# Substitutions in a minibinder against an AsnC family regulator

A protein surface that mixes hydrocarbon, amide and charged side chains sets a binder competing tasks. Nonpolar groups must be covered without crowding, while polar groups that lose their water need new partners. The site considered here, on an AsnC family transcriptional regulator from Pseudomonadota, is such a surface, and the binder is a helical miniprotein of 68 residues.

Target sequence: MDNLDKKILAHIQENGRISLTELSDKVGLSISPCQRRLKQLEDSGVISGYRAEVNPERIGLNFSAIVFVKMKNNSGDNIREFEQALMDIPEIIQAQSLLGDPDFILHIVTQDMKSFQQLYDRRLTQLPHITGITSTLVMKNIIPLRAMPI

Starting binder sequence: SSEAEKEAAIKAMAKALFDQFNESKEEYVKANPDRVKSREDRIKVQDEFLDKFGDYFNEEVKEIKALQ

Folding the sequences together gives this model.
């Protein structure tokens, strides 16, 4: 990946709907080579996808929590079943396995504290193969997801 | 600094509220033992608690966030 590809990535990360005309101008390429490079970045998976950024508060998602999960044991089958159960819970907007303690971290958004507690009681405590679950309130989202450093 | 002390106090208030909510929910379930004989029964009793007290806790969360 050369410097022109890096410029393409920088601009596409700022505006995923940027036109080829504007992109080529900002990068200093004519349209045809800019288009080829962009397609190669997409086809190779360097650009893994495009999606809109949605402000959760503007769609009524006013509560955010981090949930820490401890597994009973870390057998591969138990972990796969647990991970598959997470996929069925749309309020979990991100989940990560961790080295050490706890075993997993879940990022959850809901309408309010009441709806979070309903999710907690109905779904989270019922996740397979867990021995411990704790949660904490996100007070402030200081840095949302942002551009990769290039 | 005084900004760090303020943040720590707000954080402690939020934790105390969250802990109070969970303790109150557990106590409500324990106070209704004849109604809690299955998982489904427990969820119904918990929902009743949330219907009675959920708005109060939602307002307290809003007030704590407003201190930031």
């Amino acid at each position: 990946m050369d410097n022109l590809d890096k410029k393409i990535l920088a601009h596409i990360q700022e505006n995923g709907r940027i036109s080829l005309t504007e992109l080529s101008d900002k990068v200093g390429l004519s349209i045809s080579p800019c288009q080829r490079r962009l397609k190669q970045l997409e086809d190779s998976g360097v650009i893994s996808g495009y999606r809109a950024e949605v402000n959760p508060e503007r769609i009524g998602l006013n509560f955010s929590a981090i949930v820490f999960v401890k597994m009973k044991n870390n057998s591969g089958d138990n972990i796969r079943e647990f991970e598959q159960a997470l996929m069925d819970i749309p309020e979990i907007i991100q989940a990560q396995s961790l080295l050490g303690d706890p075993d997993f971290i879940l990022h959850i958004v809901t309408q309010d504290m009441k709806s979070f507690q309903q999710l907690y009681d109905r779904r989270l405590t019922q996740l397979p193969h867990i021995t411990g679950i704790t949660s904490t309130l996100v007070m402030k989202n200081i840095i949302p997801l942002r551009a990769m450093p290039i | 600094s005084s900004e760090a002390e303020k943040e720590a106090a707000i954080k402690a208030m939020a934790k105390a509220l969250f802990d109070q909510f969970n303790e109150s929910k557990e106590e409500y379930v324990k106070a209704n033992p004849d109604r809690v004989k299955s998982r489904e029964d427990r969820i119904k009793v918990q929902d009743e608690f949330l219907d009675k007290f959920g708005d109060y806790f939602n307002e307290e969360v809003k007030e704590i966030k407003a201190l930031q």

All structures are computer models, and every effect on binding is predicted from them rather than measured. Each round makes one substitution in the current lead, which is the best design up to that point.

## Round 1: S to G at position 1

Modelled with the target, the variant with S to G at position 1 seems to bind no differently from the starting design, which remains the current lead. The position lies in a loop at the binder's N terminus. Neither version can be placed reliably on the target, so there are no contacts to compare.

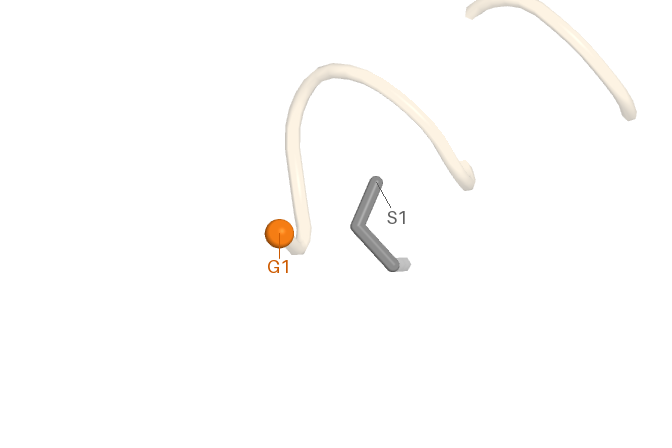
S to G at binder position 1, with the old side chain in gray and the new in orange; target residues, blue in the close-ups, are too distant to appear here. Each close-up shows one of several predicted models, with close polar atoms joined by dashes; some don't hold up in repeat predictions, and the text doesn't count them.

## Round 2: F to A at position 21

Predicted affinity improves with F to A at position 21, and the variant becomes the current lead. Where the starting design has no well-defined binding mode, this one settles on the target, with A21 of its first helix against target Q117. A plausible inference is that a methyl group lets the helix approach where a phenyl ring gets in the way.

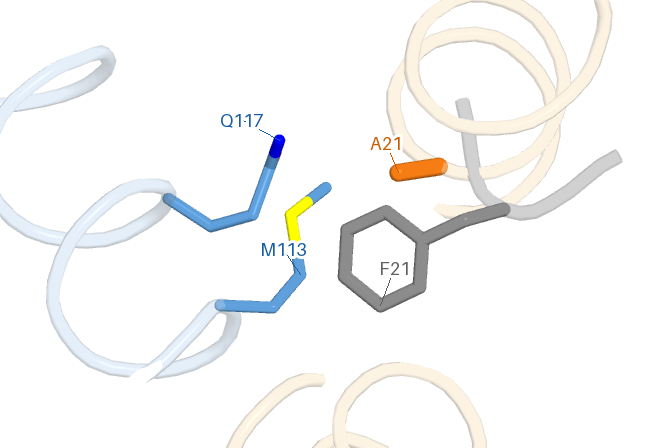
F to A at binder position 21, with target M113 and Q117.

## Round 3: I to T at position 64

The variant with I to T at position 64 is predicted to bind less well and is dropped. In the binder's second helix, I64 rests against target M139, which the threonine only grazes. Binder A14 gains contact with target M139 and binder L50 with target K114, but binder L17 and F57 lose target M113, and binder A21 loses target Q117. The smaller, more polar threonine is probably a poorer partner for methionine.

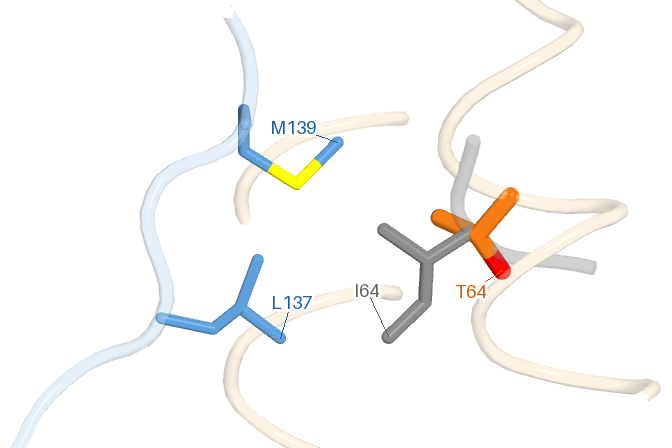
I to T at binder position 64, with target L137 and M139.

## Round 4: K to A at position 44

With K to A at position 44, computed affinity rises, and the substitution is carried forward. Neither residue at this second-helix position keeps a steady contact with the target, so the contacts do not explain the gain. Alanine's strong preference for helices is one possible cause.

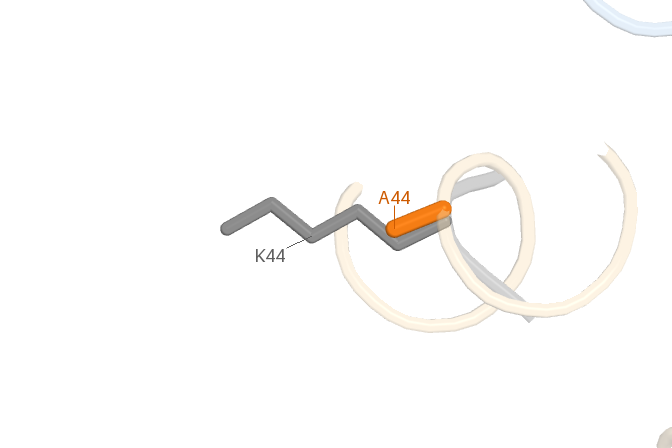
K to A at binder position 44, with no target residue near enough to draw.

## Round 5: A to F at position 21

A to F at position 21 seems to diminish affinity greatly in the model, so alanine stays. Binder A21 touches target Q117, and the restored ring reaches target M113 as well. Elsewhere, binder A14 meets target M139, and binder K65 and Q68 hydrogen-bond to the backbone of target N62 and M139, respectively.

However, binder L17 loses target M113, and binder F18 loses target F63 and F116. The ring appears to make room for itself at the expense of its neighbours' packing, which agrees with round 2.

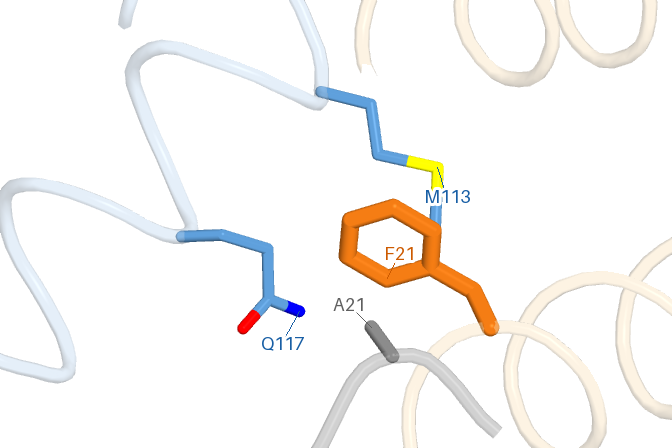
A to F at binder position 21, with target M113 and Q117.

## Round 6: D to E at position 51

Against the current lead, D to E at position 51 keeps predicted affinity near baseline and is not adopted. D51, in the binder's second helix, only brushes target K114 and Q118, whereas the longer glutamate forms a salt bridge with that lysine. The cost of desolvating and ordering flexible charged side chains may cancel the attraction.

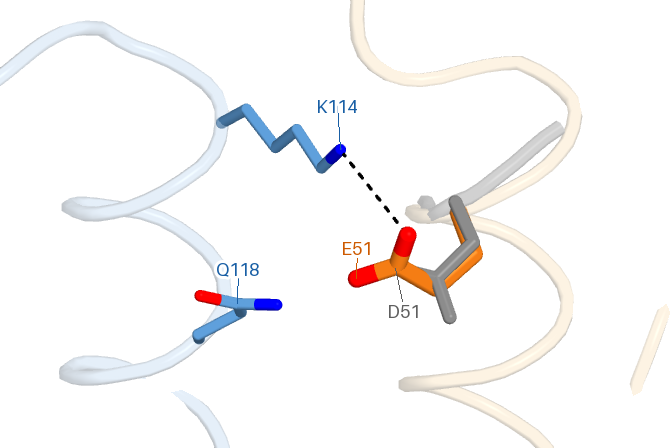
D to E at binder position 51, with target K114 and Q118.

## Round 7: F to V at position 18

In the modelled complex, F to V at position 18 gives a much weaker binder, and phenylalanine is retained. From the binder's first helix, F18 lies against target F63, M113, F116, S135, T136 and L137. Valine reaches only L137 among these. Binder A21 also loses target Q117, although binder K65 gains a hydrogen bond to the backbone of target N62. Valine is hydrophobic but apparently too short to fill this largely nonpolar patch.

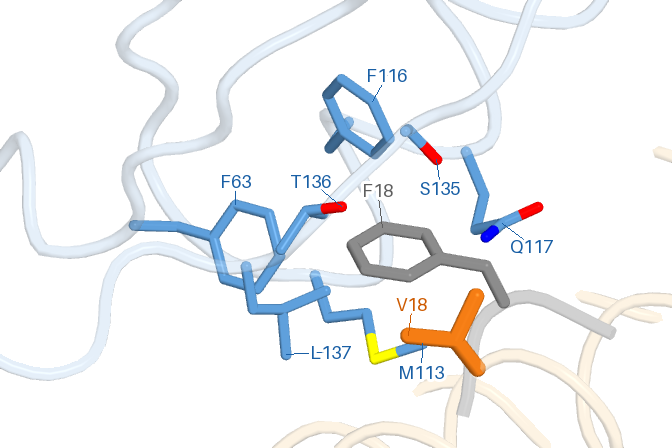
F to V at binder position 18, with target F63, M113, F116, Q117, S135, T136 and L137.

## Round 8: L to E at position 50

Predicted affinity is severely compromised by L to E at position 50, leaving the current lead unchanged. L50, in the binder's second helix, sits against target Q117 and Q118, while the glutamate variant finds no dependable placement. Glutamines offer methylene groups for packing despite their polar tips, and a carboxylate here would probably lose water without enough compensation.

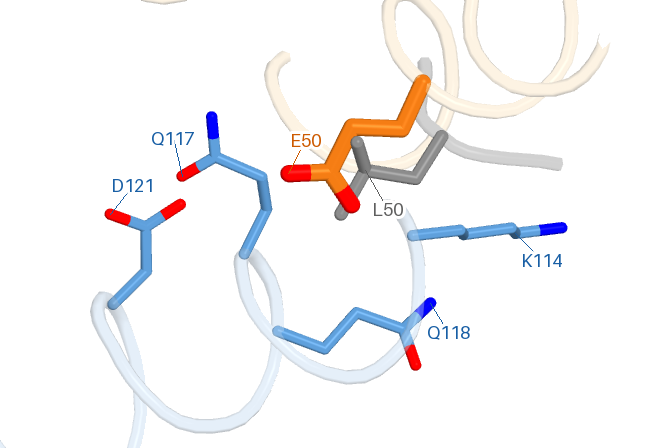
L to E at binder position 50, with target K114, Q117, Q118 and D121.

## Round 9: D to W at position 47

The variant with D to W at position 47 is expected to bind far more weakly and is discarded. D47, in the binder's second helix, forms a salt bridge with target R122. With tryptophan, the arrangement of the complex becomes uncertain. The lost charge pair, the added bulk or both could be responsible.

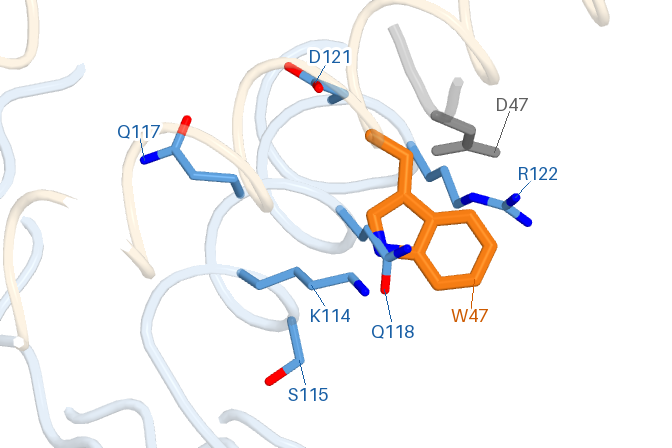
D to W at binder position 47, laid onto the earlier design's pose, with nearby target residues including Q118, D121 and R122.

## Round 10: K to S at position 25

With K to S at position 25, computed affinity falls sharply, and lysine stays. K25, in the binder's first helix, hydrogen-bonds to target Q117 and lies along target D121, with which it forms a salt bridge. The serine variant cannot be positioned with confidence. Its short, neutral side chain presumably has neither the reach nor the charge to take over these roles.

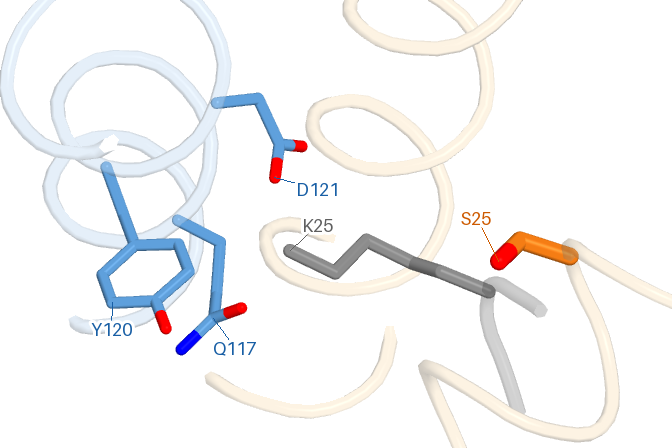
K to S at binder position 25, laid onto the earlier design's pose, with target Q117, Y120 and D121.

## Round 11: F to K at position 18

F to K at position 18 appears to cut predicted affinity steeply and is rejected. Binder F18 covers the patch around target F63, M113, F116 and L137, whereas the lysine variant has no clear binding mode. Lysine is longer than valine but would bring a charge into nonpolar surroundings. Together with round 7, this suggests that the position needs both bulk and hydrophobicity.

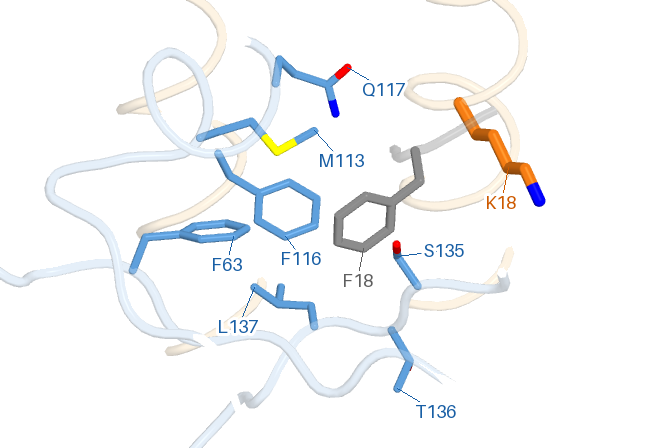
F to K at binder position 18, laid onto the earlier design's pose, with target residues including F63, M113, F116 and L137.

## Round 12: K to N at position 25

Relative to the current lead, K to N at position 25 lowers modelled affinity by a wide margin and is set aside. Binder K25 links target Q117 and D121, but with asparagine no reliable complex emerges. An amide can donate hydrogen bonds, so polarity alone seems insufficient without lysine's length or charge.

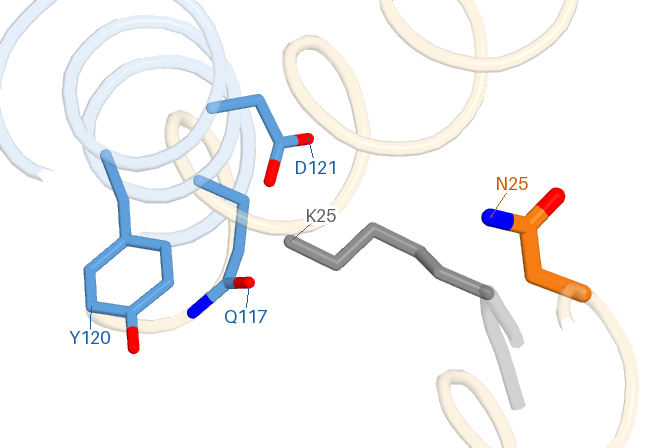
K to N at binder position 25, laid onto the earlier design's pose, with target Q117, Y120 and D121.

## Round 13: V to F at position 61

Modelled with the target, the variant with V to F at position 61 is a stronger binder and becomes the current lead. V61, in the binder's second helix, contacts target F63 and M113. Phenylalanine keeps both and extends to target L137 and M139, probably burying nonpolar surface that valine leaves open.

The wider interface also adjusts. Binder A14 meets target M139, binder Q68 hydrogen-bonds to that residue's backbone, and binder N22 hydrogen-bonds to target Q117. Binder F18, A21 and F57 lose contact with target T136, Q117 and M113, respectively.

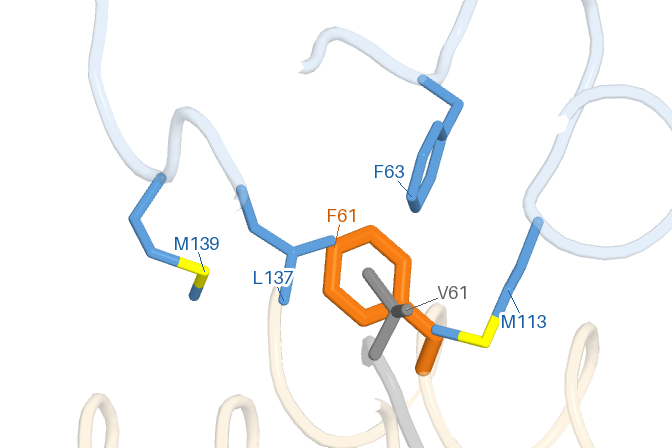
V to F at binder position 61, with target F63, M113, L137 and M139.

## Round 14: N to S at position 22

Predicted affinity improves with N to S at position 22, which joins the current lead. Both residues hydrogen-bond to target Q117 from the binder's first helix, so the contacts alone do not account for the difference. Serine may simply make the bond with less crowding.

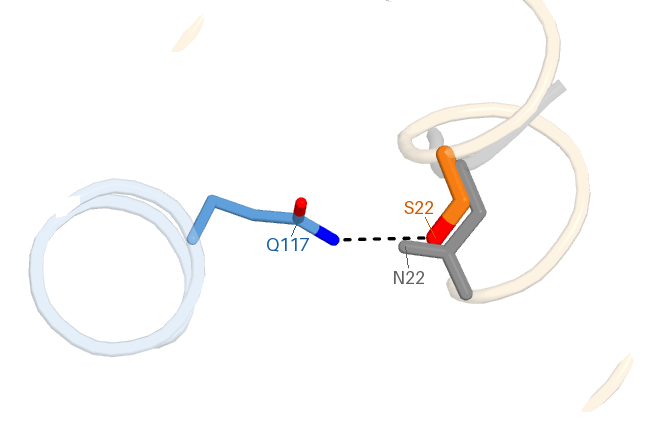
N to S at binder position 22, with target Q117.

## Round 15: K to Y at position 25

The variant with K to Y at position 25 is predicted to bind far less well and is dropped. Binder K25 holds target Q117 and D121, while the tyrosine variant has no settled position on the target. Tyrosine offers length and a hydrogen-bond donor, but it is bulky and neutral. Loss of positive charge, shared with serine and asparagine, is the simplest explanation for all three results.

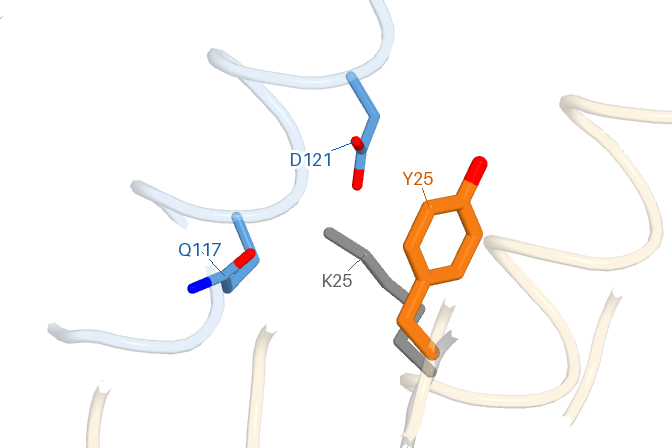
K to Y at binder position 25, with target Q117 and D121.

## Round 16: L to Q at position 50

Compared with the current lead, L to Q at position 50 lowers computed affinity, so leucine is kept. Binder L50 rests on target Q117 and Q118, whereas glutamine rests on target K114 and Q118. Binder L17 also loses target M113. The penalty is milder than that of glutamate in round 8, although the parent designs differ. Both results suggest a preference for a nonpolar side chain.

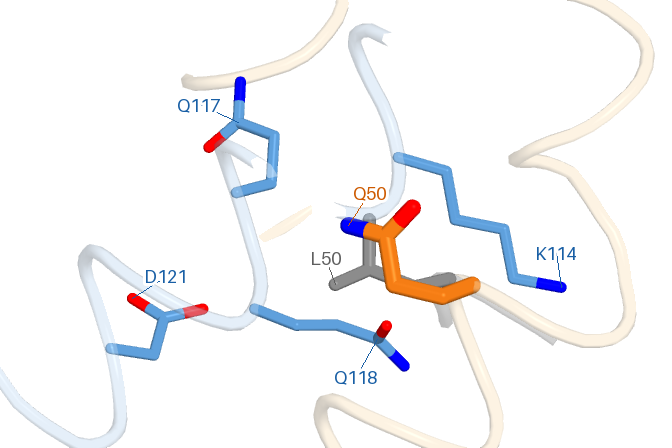
L to Q at binder position 50, with target K114, Q117, Q118 and D121.

## The final design

The best design is the one from round 14. It combines F to A at position 21, N to S at position 22, K to A at position 44 and V to F at position 61. It is predicted to bind far better than the starting design, and its interface is modelled with confidence.

Final binder sequence: SSEAEKEAAIKAMAKALFDQASESKEEYVKANPDRVKSREDRIAVQDEFLDKFGDYFNEEFKEIKALQ

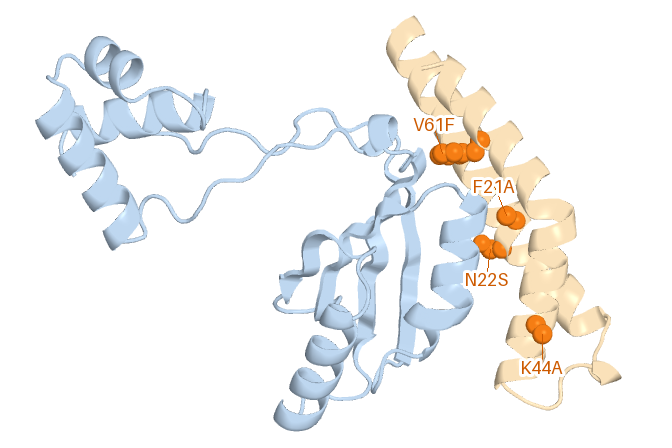
The whole final complex, with the target in pale blue, the binder in pale orange and the side chains that differ from the start as orange spheres.

## What this target wants from a binder

The predictions favor aromatic side chains at binder positions 18 and 61, which together cover target F63, M113, F116, L137 and M139. Binder A14 and L17 add packing on this patch, and isoleucine is preferred to threonine at binder position 64.

Along the target's polar helical face, the predictions favor lysine at binder position 25 for target Q117 and D121, aspartate at 47 for target R122, and leucine at 50 against target Q117 and Q118. Small residues do better at binder positions 21 and 22, near target Q117. Alanine is also favored at binder position 44, without any steady contact.

In the final model, binder R39 hydrogen-bonds to target Q126, binder N58 to target D112 and the adjoining backbone, and binder Q68 to the backbone of target M139. Binder I43 and Q46 lie against target R122 and D121, respectively. The importance of these positions is untested. Binder D51 pairs with target K114 in that model, and glutamate there brings no predicted gain in an earlier design.

The predictions argue against valine or lysine at binder position 18, phenylalanine at 21, neutral residues at 25, tryptophan at 47, and polar replacements at 50 or 64. They also show that a new contact need not help, especially when it displaces existing hydrophobic packing.